# Reading a nanobody interface on a DUF2797 protein

A tryptophan sits on a helix of the target, a DUF2797 domain-containing protein from Bacillota, and forms an aromatic patch with two phenylalanines. This tutorial follows a nanobody modelled against that patch and its surroundings. The structures and binding effects described here may be plausible, but all are computed and none is measured.

Target sequence: MIRDLLLRIGDGVVDYHLLLDEQEIALNPLLGGRVAIRFTGERRCVYCGRRASKLFNNGSCWPCFRRLAINDLCQVKPTLCHYETCREPEWGDAHCMIPTYVYLARSSDVKVGITRSLPGRWLDQGAVEAVPIARVPNRKMAGELEAFLTQYVADKTNWRRMLKGEVADADLLAERSRLLELIPAEFRPYVLPDEEVRSFTYPLKAPPPKLASCDLEKGDVEGTLLGMKGSYLVLDTGVLNVPKFAGYVVTFEAG

Starting nanobody: EVQLVESGGGLVQAGGSLRLFCAASGFDFDLYIMAWLRQAPGKRREWVAYILDEDTKRYADSVRDRFTISRDNAKNTVSLQMNSLKPEDTAIYFCAAIPIRIQGEDDDPDDFDHWGQGTQVTVSS

Backbone model:
């Protein structure tokens, strides 16, 4: 089953691996060749391995959706953190009660986001540039600052513009300076006014010829692999968001 | 058209009780997480409670043990029973709905998808 799309800083460009169960498939060497991803019709929970007719979030069966902290609403909305009644207190301490970055990224419009570690979330969103602006004691506090900043800056990536390379012409350092003047006093001890902008290059040389989303439930995904950016595979036949199909049991063919 | 309509707000003395209701229409209510948020004058909007089902409810620390969220899927309503009210509970209370994310459909993780216009609760000392 599809588990993940792994993105790593490579020499000059981001390196992509498709994770099918325990098998890592390097994708960058396959560029320009034909690939096929064929859905078997079977879905499994990425957490418990149980067969399911329907998956929730990013590959969860209903029991794991209700039980696991990673599936709780606070993982989408950090300000809803309910620490004293966390579904899994030890998981929460390890993943939410740790220093967390607030950042700006150029993936389409300039956007604000939060992340536990760099550069992973920047790569998943297809950011061409990013800069951290604060590092706060925990994820809830990061979410509170992010939520405040969304009055002044976007919090989402437009994936069509990201894939087309239509990135807002903006100076991230100027944006950081502007936003840091606006923040509430409680966040000021945690600002990072001197962090350097980081830049990223993806293995996608031209805009996708087709922006039609591939859907494994509607048919096999096959064509010439033209590139990758963010969480997307770009084929001549369309674009595939890989995490959207986590838990889908597929076969992968190259050649 | 999606609608969330709050009712039951009003003026109450400290120590008193109110019950808020939210009537929902225009979407498949059973497939949504329902929530209450509040906003006091000059303050940021803060969450109060949310409910997936009667076995899965969560509350902000400031209201735990005083407030109870419930939902009635047959009537498409969510309610908030507010007991032992304090002046600090004075705010506009908003009903909100977030879809339960089914994989292979719309997967954009957003703010609460739907909001009511709010109902005023004023707690006098």

Residues are numbered sequentially along each chain, with no antibody numbering scheme. Each round changes the current lead, meaning the best design so far, and is judged against it.

## CDR2 and CDR3 along the target's loops

Problem 1. Binder T56, in CDR2, only grazes target R66 and R87. Binder R101, in CDR3, lies against target N57 and hydrogen-bonds to it and to N58. What do T56W and R101T do together?

Solution. The result is a poorer predicted binder. W56 rests on target R87, while T101 keeps only the backbone-to-backbone hydrogen bond with target N57. Losing the arginine's reach may matter, but the bulky tryptophan could equally be responsible.

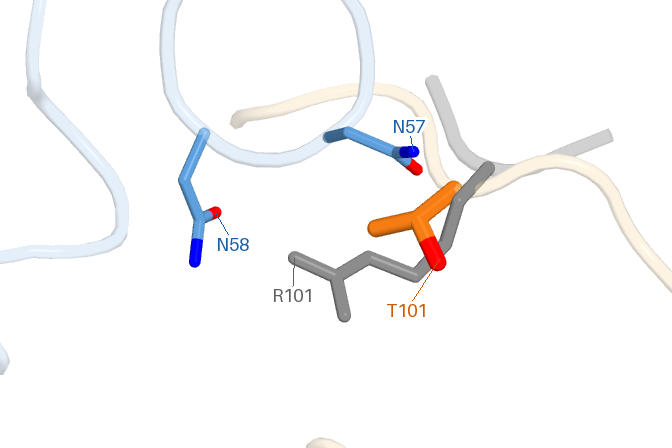
R101T beside target N57 and N58, with the old side chain gray, the new one orange and target residues blue. Here and below, any dashes link polar atoms that lie close in one sampled model; the discussion ignores those that don't recur across predictions.

Problem 2. Binder Y50, in CDR2, hydrogen-bonds to target D72 and H82 and touches L73 and L80. Binder Q103, in CDR3, pairs backbones with target L55 and hydrogen-bonds to the backbone of G59, P243, K244 and A246. How does the design fare with Y50W and Q103W?

Solution. It becomes a poorer predicted binder. The nanobody shifts, leaving W50 against target L73 and W103 against target N241 and K244. Both positions lose their hydrogen bonds, probably because large indole rings cannot reproduce the geometry of a hydroxyl and a slender amide.

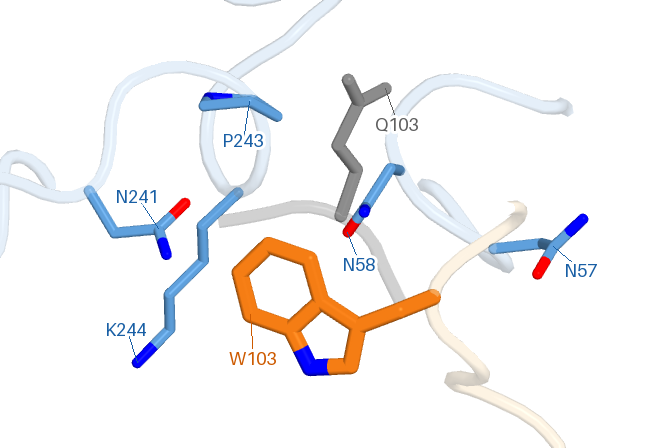
Q103W among target N57, N58, N241, P243 and K244, with the old binder laid onto the new pose.

Problem 3. Binder I102, in CDR3, leans on target K54 and F56. What follows from I102F?

Solution. Phenylalanine makes a poorer predicted binder. It touches the same residues, but neighbouring binder R101 loses its backbone bond to target N57. The ring may fit only by nudging the loop out of line.

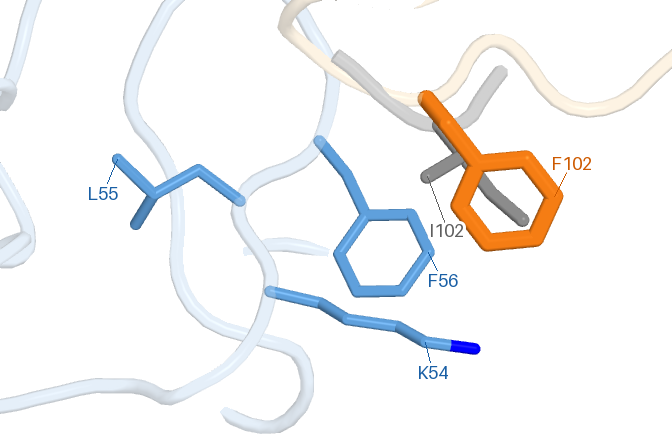
I102F next to target K54, L55 and F56.

Problem 4. Binder I102 covers target K54 and F56, and binder Q103 holds its network of bonds to the target backbone. What happens with I102Q and Q103L?

Solution. This pair gives a poorer predicted binder. The nanobody settles differently, with Q102 on target K244 and L103 on target N57, F65 and V76. Leucine's side chain cannot hydrogen-bond, so the lost network is a likely cause, as in round 2, though neither round isolates it.

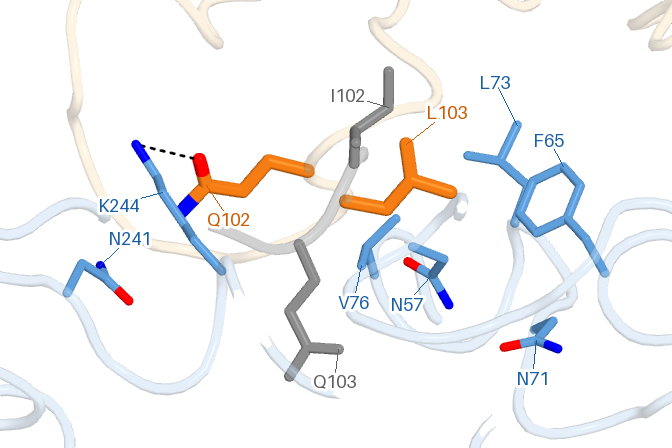
I102Q and Q103L near target N57, F65, V76 and K244, with the old binder laid onto the new pose.

## Around the aromatic patch

Problem 5. Binder I100, in CDR3, nestles against target F56, W62 and F65. How does I100W, which brings another aromatic ring, turn out?

Solution. The variant is a far poorer predicted binder. It cannot be placed reliably on the target, so there are no new contacts to read. Tryptophan is presumably too large for the space that isoleucine fills.

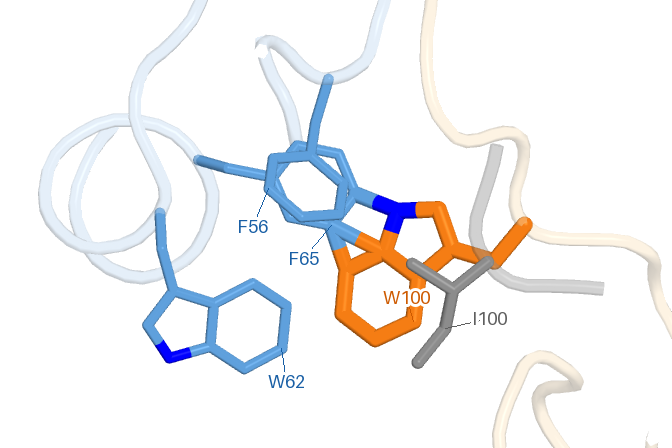
I100W with target F56, W62 and F65.

Problem 6. In CDR2, binder L52 contacts target W62 and F65, while binder D55 just brushes target R66. What is the effect of L52K with D55F?

Solution. A far poorer predicted binder results, again with no trustworthy placement. Lysine would put a charge against aromatic rings and near the positive target R66. That seems costly, although D55F, which removes a negative charge near the same arginine, may share the blame.

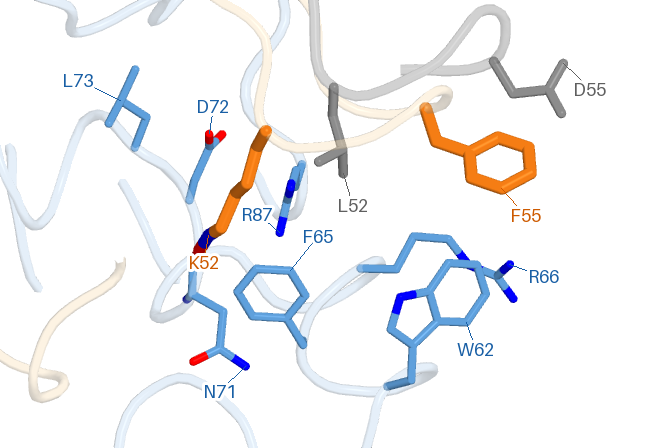
L52K and D55F with target residues including W62, F65 and R66.

Problem 7. I100V trims one carbon from the binder isoleucine that meets target F56, W62 and F65. How does the design respond?

Solution. It is about as good a predicted binder as the current lead, which stays in place. Valine reaches the same rings, suggesting that the patch accepts a compact, branched side chain of either size.

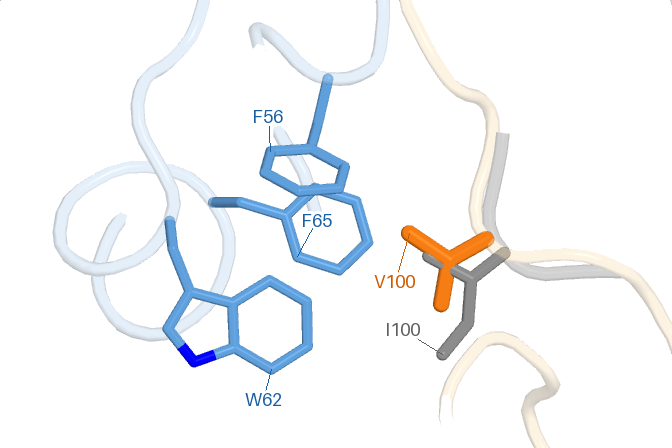
I100V with target F56, W62 and F65.

Problem 8. Binder I100 occupies the aromatic patch, and binder R101 bonds to target N57 and N58. What if I100W comes with R101H?

Solution. The combination is a far poorer predicted binder, and its position on the target is uncertain. I100W alone does similar damage, so crowding would be explanation enough, and histidine offers no rescue.

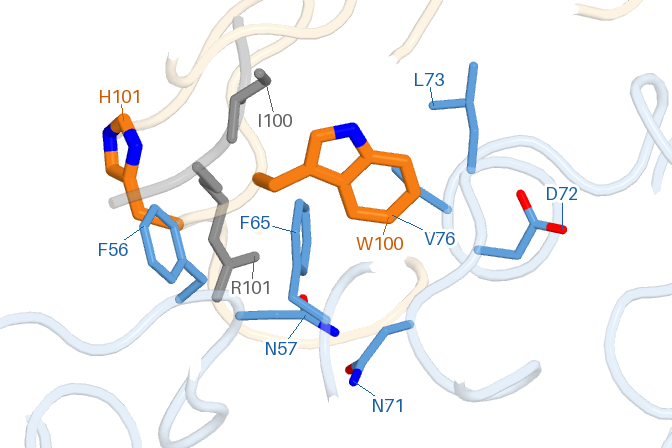
I100W and R101H with target residues including F56, N57 and F65.

Problem 9. Binder I102 still lies on target K54 and F56. Where does I102V leave the design?

Solution. As a predicted binder it is essentially unchanged, and the change is not kept. Valine preserves both contacts, and binder R101 retains its backbone bond to target N57. Set beside round 3, this suggests that a small branched group suits the loop better than a ring.

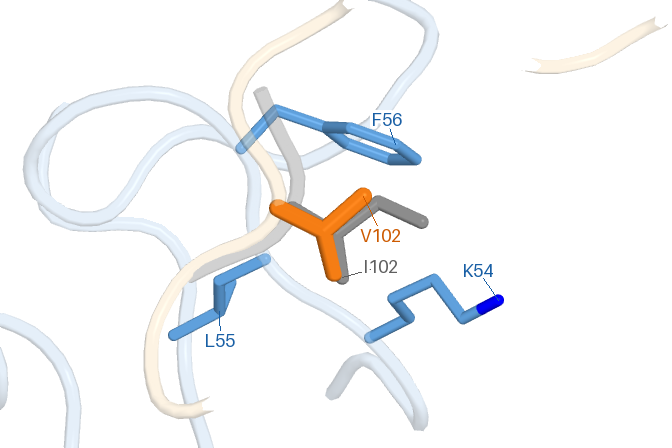
I102V next to target K54, L55 and F56.

## CDR1 and the charged rim

Problem 10. Binder I33, in CDR1, sits on target L73, and binder T56 skims target R66 and R87. What comes of I33L and T56S?

Solution. Although both changes are conservative, they yield a poorer predicted binder. L33 still meets target L73 and S56 hardly reaches target R66, but the nanobody moves, losing hydrogen bonds from its W47 to the target T79 backbone and from its R58 to target H82. Altered branching at either changed position might cause the shift.

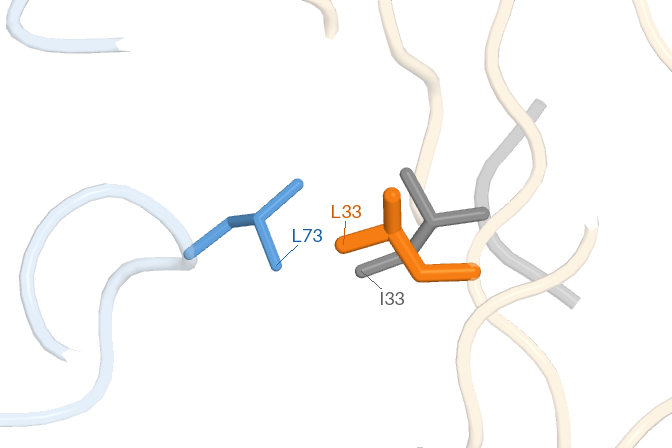
I33L beside target L73.

Problem 11. Late in CDR3, binder P109 touches target V76. Binder D111 forms a salt bridge with target K77 but also lies near the like-charged D155. How do P109D and D111Y play out?

Solution. They produce a better predicted binder, which becomes the current lead. D109 forms a salt bridge with target R160, while Y111 makes no lasting contact. Binder D113 now pairs with target K77, as it also does in several rounds that bring no gain. The benefit may come from the R160 bridge, from relieved repulsion, or from both.

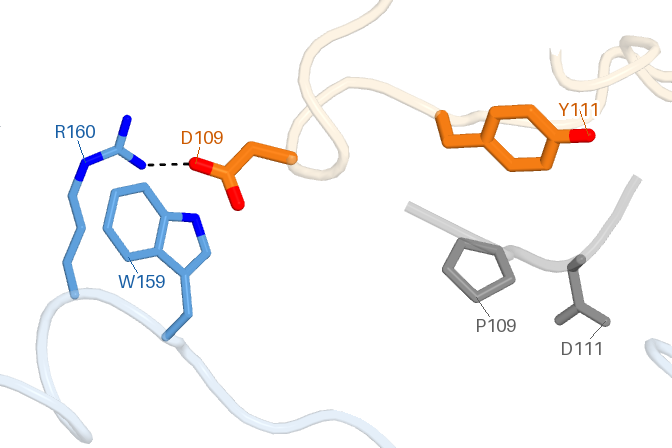
P109D and D111Y near target W159 and R160, with the old binder laid onto the new pose.

## CDR2 and the loop around target H82

Problem 12. Binder R58 hydrogen-bonds to target H82 and the backbone of T85, close to the positive target R87. What does R58N do?

Solution. Asparagine gives a better predicted binder and is carried forward. It still touches and hydrogen-bonds to target H82, though the T85 bond is gone. Removing a positive charge beside target R87 probably outweighs that loss.

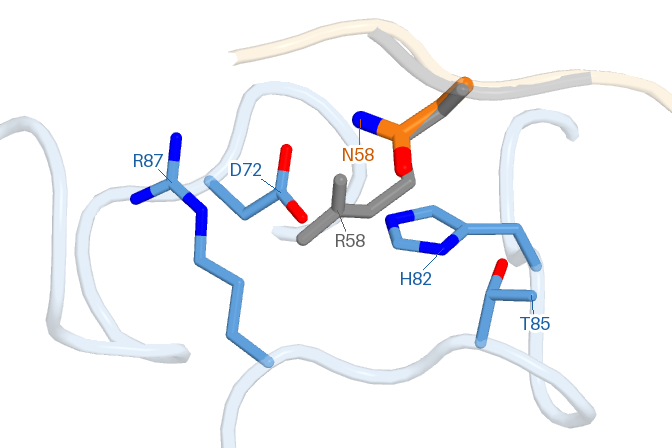
R58N among target D72, H82, T85 and R87.

Problem 13. Binder Y59 makes only glancing contact with target H82. How does Y59R compare?

Solution. The variant is a comparable predicted binder, so the current lead keeps its tyrosine. R59 merely grazes target H82 and T85. Binder N58 gains a hydrogen bond to target T85, while binder D61 approaches the like-charged target E84, and these effects may cancel.

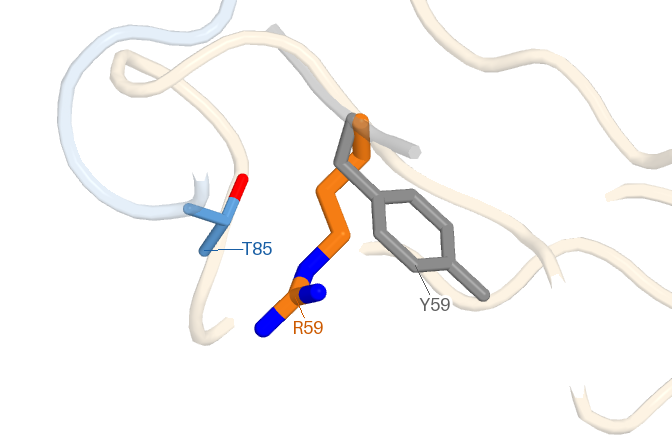
Y59R beside target T85.

Problem 14. In the current lead, binder T56 hydrogen-bonds to target R66, and binder E105, in CDR3, has no consistent partner. What results from T56N and E105V?

Solution. The design is a better predicted binder, and both changes stay. N56 hydrogen-bonds to target R87, while V105 still lacks a steady contact. An amide oxygen suits an arginine partner, which may explain the gain, but the contacts do not reveal whether E105V contributes.

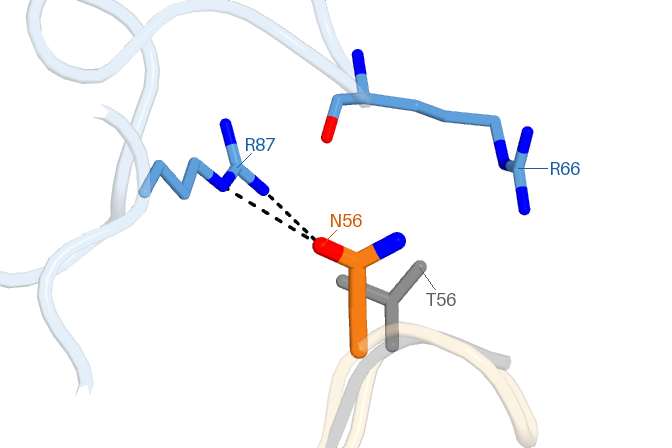
T56N with target R66 and R87.

## The whole interface

The best design carries T56N, R58N, E105V, P109D and D111Y. It is a far better predicted binder than the starting nanobody, and its interface is modelled with confidence.

Final nanobody: EVQLVESGGGLVQAGGSLRLFCAASGFDFDLYIMAWLRQAPGKRREWVAYILDEDNKNYADSVRDRFTISRDNAKNTVSLQMNSLKPEDTAIYFCAAIPIRIQGVDDDDDYFDHWGQGTQVTVSS

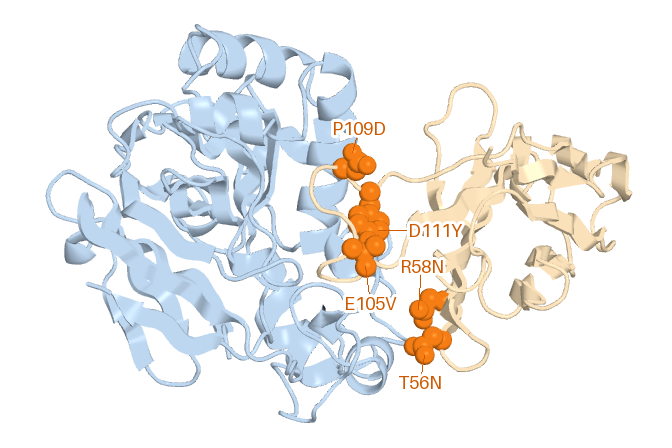
The final complex, with the target pale blue, the binder pale orange and side chains that differ from the start as orange spheres.

The predictions favor modest aliphatic side chains on the target's aromatic patch: leucine at binder position 52, and isoleucine or valine at 100 and 102. Around them, the best design keeps I33 on target L73, Y50 bonded to target D72 and H82, and Q103 bonded to the target backbone. The backbones of binder R101 and Q103 pair with target N57 and L55.

At the rim, the predictions favor neutral or acidic partners for the target's positive residues. Binder N56 and N58 meet target R87 and H82, binder D53 and D55 pair with target R66, and binder D113 pairs with target K77. The bridge from binder D109 to target R160 is absent from the final model, so it is a less certain guide.

The changes to avoid, on these predictions, are large rings at binder positions 100 and 102 and arginine at 58. Paired changes also caution against a charge at 52 and against giving up the hydrogen bonds at 50 and 103.